# A nanobody against the Fe-S metabolism protein SufE

The target is SufE from Opitutaceae: MTVASKQARLVEDLGIIENAQERLAAVVDRARRLPPLGESERVEANRVTACVSAVWIVAARGDGGRLRLRSDADSPLVRGLVALLCEVYDGATPEDAAATEPDVLEQLGLLRDLTPTRRNGLAGARARIRELAAGLAG

The starting nanobody, numbered sequentially along its chain: QVQLQESGGGLVQPGGSLRLSCAASGTISSTDDMGWYRQAPGKERELVASIFSNGVKIYAESVEGRFTISRDNVKNTLYLQMNSLKPEDTAMYYCRDFDTGSWGQGTQVTVSS

This is the structural model for those sequences.
Amino acid sequence: MTVASKQARLVEDLGIIENAQERLAAVVDRARRLPPLGESERVEANRVTACVSAVWIVAARGDGGRLRLRSDADSPLVRGLVALLCEVYDGATPEDAAATEPDVLEQLGLLRDLTPTRRNGLAGARARIRELAAGLAG
Amino acid sequence: QVQLQESGGGLVQPGGSLRLSCAASGTISSTDDMGWYRQAPGKERELVASIFSNGVKIYAESVEGRFTISRDNVKNTLYLQMNSLKPEDTAMYYCRDFDTGSWGQGTQVTVSS
Repeated sequence: MTVASKQARLVEDLGIIENAQERLAAVVDRARRLPPLGESERVEANRVTACVSAVWIVAARGDGGRLRLRSDADSPLVRGLVALLCEVYDGATPEDAAATEPDVLEQLGLLRDLTPTRRNGLAGARARIRELAAGLAG
Repeated sequence: QVQLQESGGGLVQPGGSLRLSCAASGTISSTDDMGWYRQAPGKERELVASIFSNGVKIYAESVEGRFTISRDNVKNTLYLQMNSLKPEDTAMYYCRDFDTGSWGQGTQVTVSS
């Protein structure tokens, strides 16, 4: 699936939850089921430096040369939001991922009431995923 | 740098209640996002409850309906009200500031008849 089509599906599925705070709680809960990164992966080289709190993203080529993304964060809220960003990109070609800037968090109202610092950090996480995808492209 | 100090732990009978406190001091530069974790002997540390600056509260399924997280921003103190305590709730309880990654020293909760 392309990044754009994956985003449209996620917006539709999570948009069924009409209450914004319940929707955010569901996003955080989805991330609880994901395995944490190992200590050898929670290192400075994998940090998203735009985030004040600790956030890590690891990217690799998987089956068919498509992206496989994993992430972790100290804050459960940030972990949920970053995991959703990674989910939008996961399984896309590196070329599509590098060229696409999805607004899934905005469309789902997940950034409402967050501080500017938190919003800037999440924009940085999205930029980091695109940077990692670009490194894997070609 | 933030300093975190837990208190309020102790020995309590099943069905009882405790209120934990976590006093935050020092330089708190950018977040109201905090949580309570617990660790029983030989188990992994697990998130029990969290509270965020946007007002969202999130609980582990095992404590939902029994525990309540709250915060007093004037006193910079995080609370965990624990009701209907069970032996399975026995653990060392820690507070955490998510932005700095800082932990408190922990306070022991023991639920035993």

All structures and binding outcomes here come from prediction, and none has been measured.

## CDR1, CDR3 and the target's D74–P76 stretch

The first mutant combines T31D in CDR1 with F98S in CDR3, and predicted binding is much weaker than for the starting design. D31 gains contact with target T115, and binder D33 hydrogen-bonds to target S75. However, where F98 covers target S75 and P76, serine reaches only S75. Uncovering the proline may be costly, though the two replacements cannot be separated.

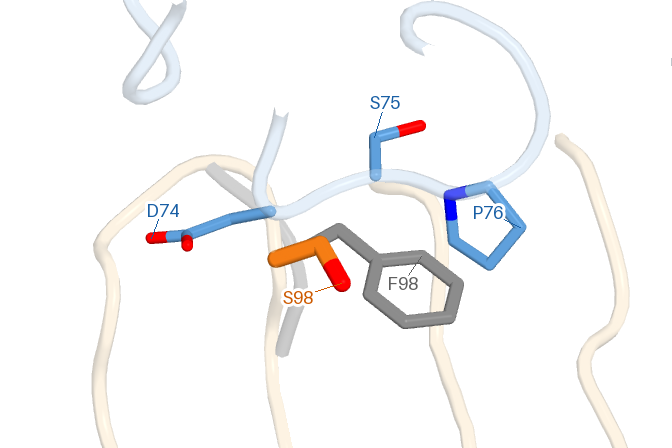
F98S beside target D74, S75 and P76, with the old side chain gray, the new one orange and target residues blue. Here and below, any dashes link polar atoms that lie close in one sampled model; the text follows the consensus of the predictions, so the two can differ.

With F98Y alone, the modelled interaction gets stronger. Tyrosine keeps the ring against target S75 and P76 and extends to D74, and that wider contact may explain the gain. This mutant becomes the running best.

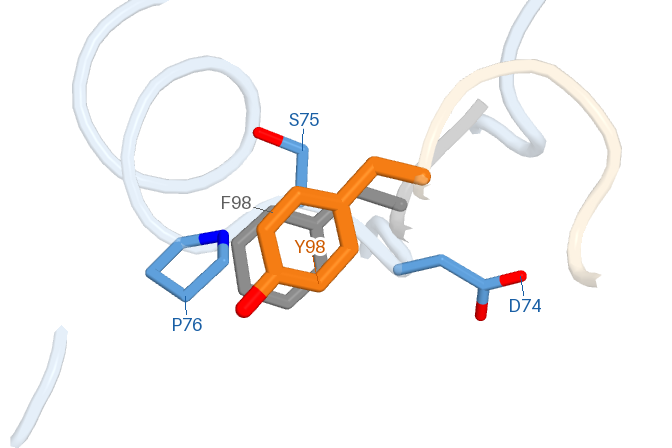
F98Y with target D74, S75 and P76.

## CDR2 and the target's helices

Replacing four CDR2 residues, N54D, V56Y, K57T and I58L, makes predicted affinity far lower than for the running best. Y56 adds hydrogen bonds to the backbone of target Q21 and A25, L58 touches target A25 as well as V28, and position 57 stays out of contact. D54 largely loses asparagine's hold on target D113 and L114, perhaps because its negative charge is repelled by D113.

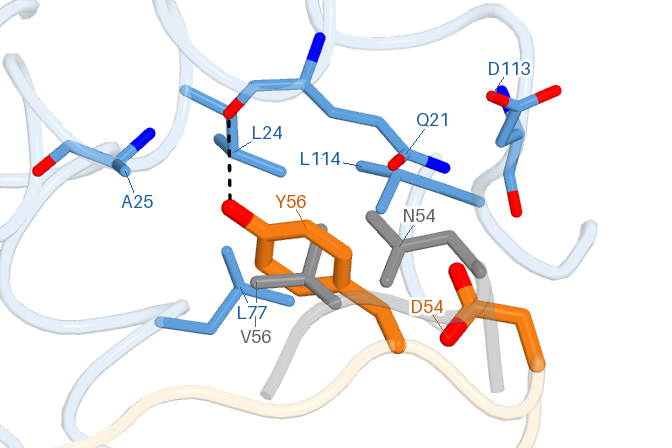
N54D and V56Y near target Q21, L24, A25, D113 and L114.

A mutant carrying F52I, S53N, G55I and V56T is much less likely to bind, by the model. It cannot be placed reliably, so its contacts are unknown. The replacements remove the ring lying against target P76 and L77 and make the side chain facing target Q21 more polar, but no single cause can be assigned.

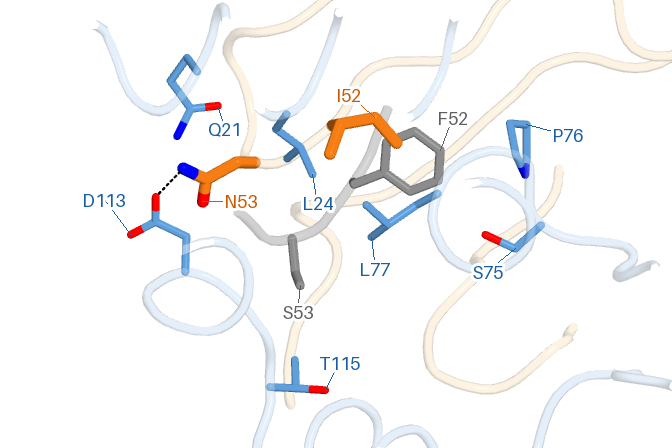
F52I and S53N near target Q21, P76, L77 and T115.

On its own, F52Q is predicted to diminish binding. Glutamine still meets target L77 but loses P76. A flexible, polar side chain probably covers this nonpolar patch less well than an aromatic ring.

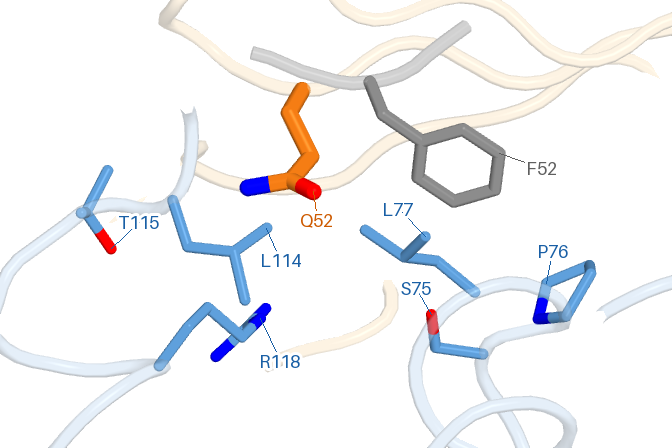
F52Q beside target P76 and L77.

V56A makes the modelled interaction much weaker. Valine rests against target Q21, whereas alanine only grazes Q21 and L24. So large an effect from removing two methyl groups suggests that this position needs enough bulk to reach the helix.

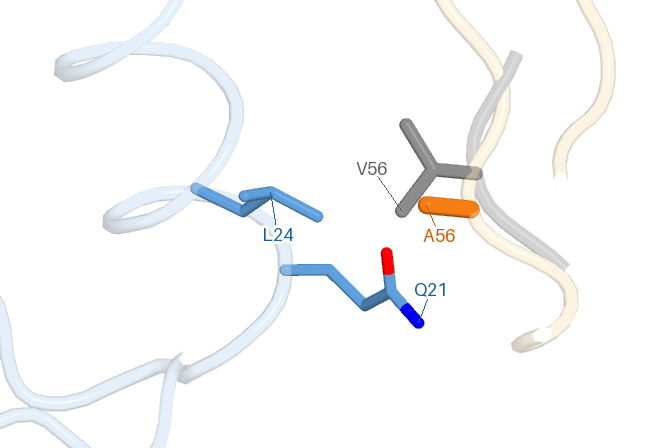
V56A with target Q21 and L24.

## The charges at target D74 and R118

Together, D33T, F52D, R96G and Y98V leave predicted binding far weaker. No dependable complex emerges. The mutant gives up the salt bridges from binder D33 to target R118 and from binder R96 to target D74, along with both rings beside target P76, and any of these losses could matter.

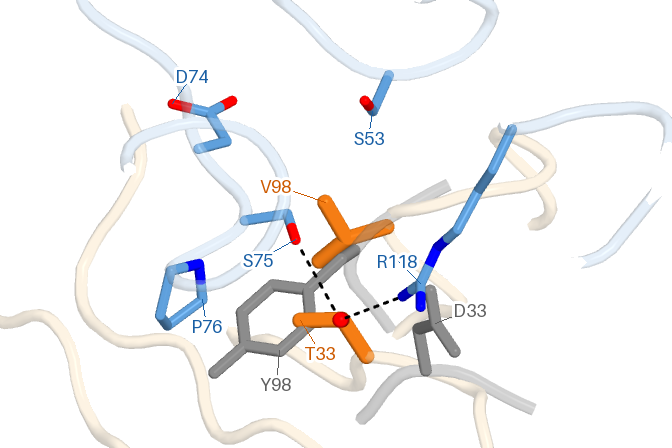
Y98V and D33T near target D74, S75, P76 and R118.

Predicted affinity is lower with D99M in CDR3. Methionine preserves the contact with target V52 but cannot form aspartate's salt bridge to target R118. The likely cost is that the arginine loses an acidic partner and gets nothing in exchange.

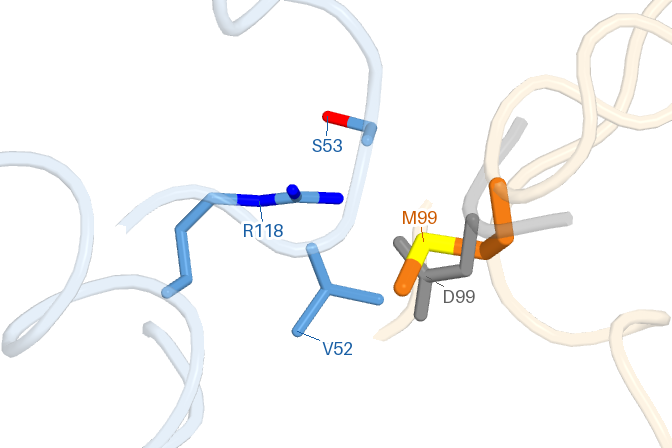
D99M with target V52, S53 and R118.

The CDR2 pair F52Y and N54E is predicted to boost binding. Y52 gives up target P76 but stays against L77 and hydrogen-bonds to its backbone, while binder I58 also gains contact with L77. E54 leaves target D113, lies along L114 and T115, hydrogen-bonds to the backbone and side chain of T115, and forms a salt bridge with R118. Binder D99 loses its own bridge to that arginine.

Glutamate's extra methylene may let it reach partners that the earlier aspartate at 54 could not, although either replacement could be behind the gain. Both join F98Y in the new running best.

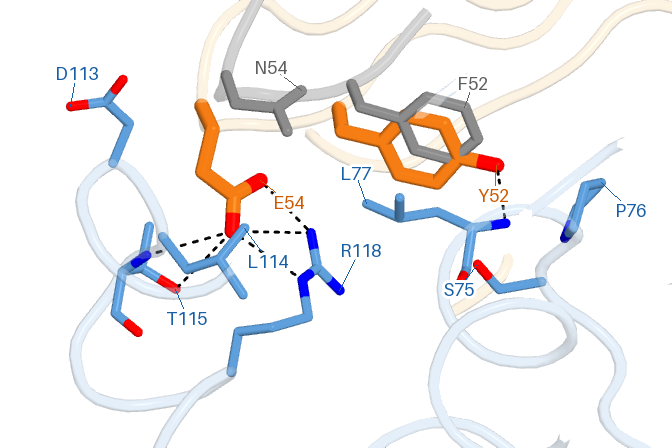
N54E and F52Y among target L77, L114, T115 and R118.

## CDR2 and CDR3 across the interface

With V56F, I58L, Y98F and D99E, the modelled interaction gets stronger. Valine at 56 touches only target L24 in the preceding design, while phenylalanine spans Q21, L24, D113 and L114. L58 keeps target V28 and trades L77 for A25. F98 retains target S75 and P76 but releases D74, whose backbone now accepts a hydrogen bond from binder R96. E99 stays against target V52, and binder E54 loses its bond to the side chain of target T115.

The broader coverage by F56 is a plausible source of the gain, but it is not tested alone. All four replacements carry forward into the running best.

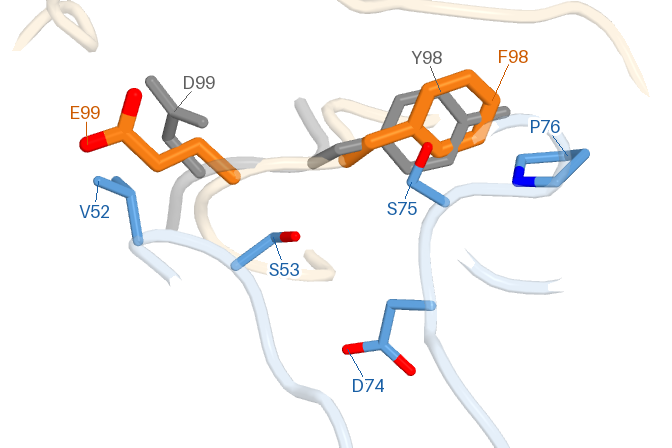
Y98F and D99E near target V52, D74, S75 and P76.

The mutant with E54P, R96Q, F98Y and G101R is less likely to bind, by the model. P54 forfeits the hydrogen bond to target T115 and the salt bridge to R118, and Q96 scarcely reaches target D74. R101 supplies a new bridge to D74 and touches target A54 and W56, Y98 regains target D74, and binder S53 makes a backbone hydrogen bond with target R118. These additions apparently fail to offset what is lost.

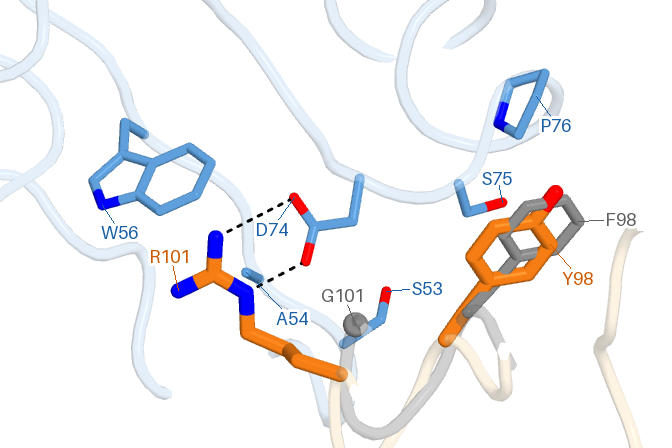
F98Y and G101R near target A54, W56, D74 and P76.

Combining L58G, R96W, F98T and E99P gives far lower predicted affinity. G58 abandons target A25 and V28, and P99 leaves target V52. W96 exchanges arginine's bonds to target D74 for contact with P76, which T98 no longer covers. Binder Y52 also loses its hydrogen bond to target L77, though binder D33 gains one to target S75. The damage may be spread over several sites.

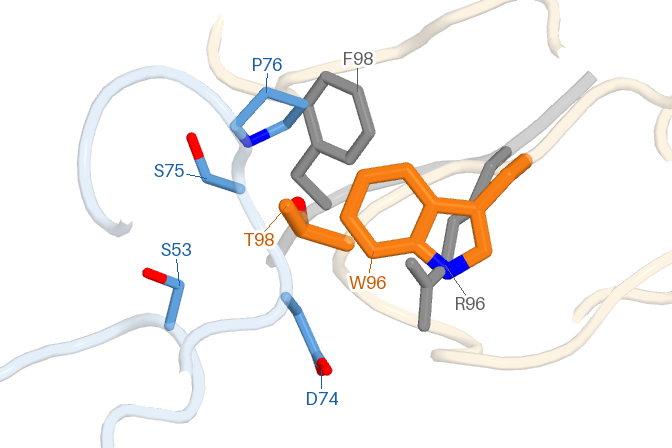
F98T and R96W beside target D74, S75 and P76.

## Binder positions 33, 56 and 98

For D33N with F56R, predicted binding is much weaker. The model finds no convincing arrangement, so only chemistry can suggest why. Asparagine lacks the charge that pairs with target R118, and arginine is probably a poor match for the leucines at target positions 24 and 114.

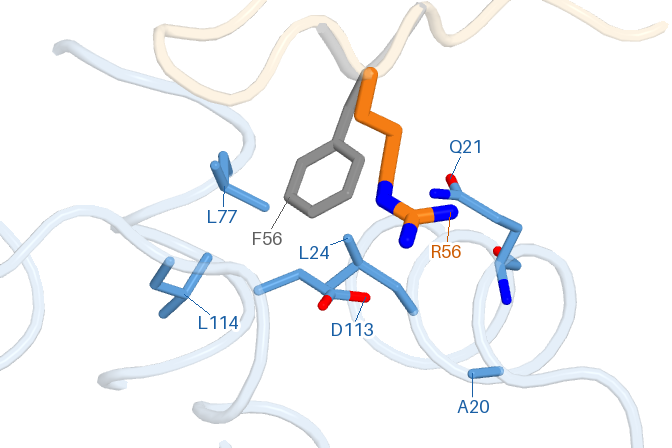
F56R, laid onto the earlier design's pose, near target Q21, L24, D113 and L114.

D33P, F56W, L58S and E99R together are predicted to diminish binding sharply. The binding position is again uncertain. The mutant removes an acidic partner of target R118, may bring a repelling positive charge near it, and resizes the side chains facing target L24 and V28. It cannot tell us whether tryptophan alone would fit.

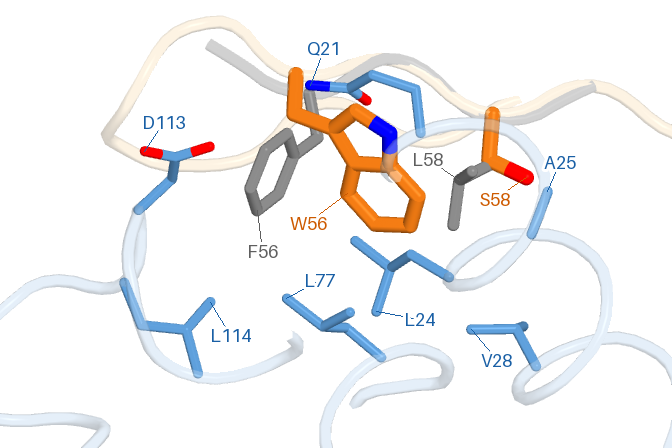
F56W and L58S, laid onto the earlier design's pose, near target L24, A25, V28 and L114.

With F98T as the sole replacement, the modelled interaction gets far weaker. Threonine touches target D74 and S75 but misses P76, as serine did. This isolated change supports the inference that position 98 needs a ring over the proline.

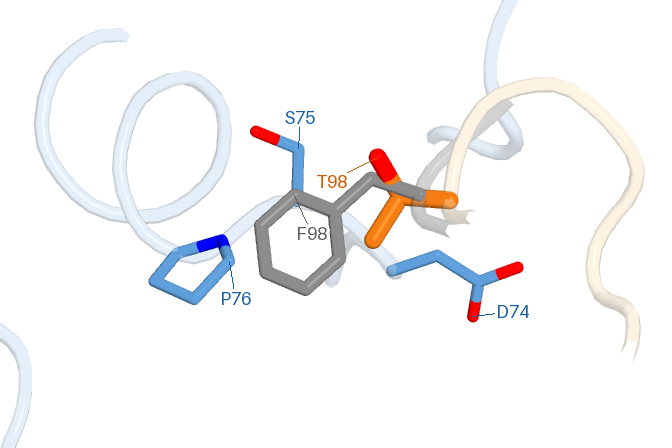
F98T with target D74, S75 and P76.

## What the target wants from a binder

The best design overall carries F52Y, N54E, V56F, I58L and D99E, with position 98 back at phenylalanine. Its predicted binding is much stronger than that of the start, and its interface is modelled with confidence.

Its sequence is: QVQLQESGGGLVQPGGSLRLSCAASGTISSTDDMGWYRQAPGKERELVASIYSEGFKLYAESVEGRFTISRDNVKNTLYLQMNSLKPEDTAMYYCRDFETGSWGQGTQVTVSS

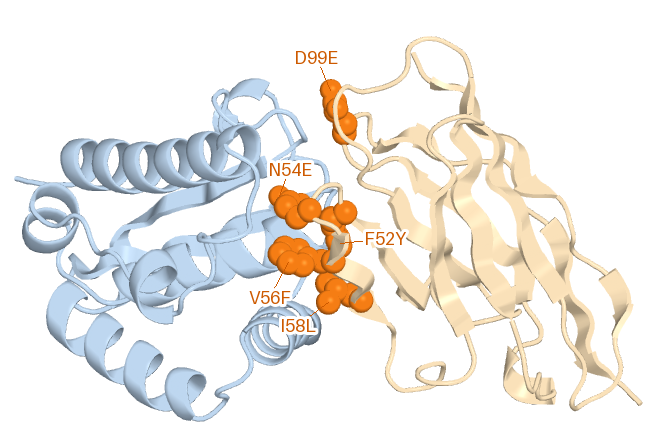
The final complex, with the target pale blue, the binder pale orange and the side chains that differ from the start as orange spheres.

The predictions favor an aromatic ring at binder position 98 over target S75 and P76, with framework L47 also touching the proline, and another ring at 52 against target L77. They favor nonpolar bulk at 56 and 58 along target Q21, L24, A25 and V28. The particular choices Y52, F56 and L58 rest on combined replacements.

Around these contacts, the predictions favor complementary charges: binder D33 and E54 for target R118, and binder R96 for target D74. Position 99 sits against target V52 and is best left acidic, although its salt bridge disappears once E54 engages R118.

The clearest things to avoid are threonine at 98, alanine at 56 and glutamine at 52, along with methionine at 99 while that position pairs with target R118. Removing the charges at 33, 54 or 96 also accompanies weaker predicted binding, but always in mutants with other replacements.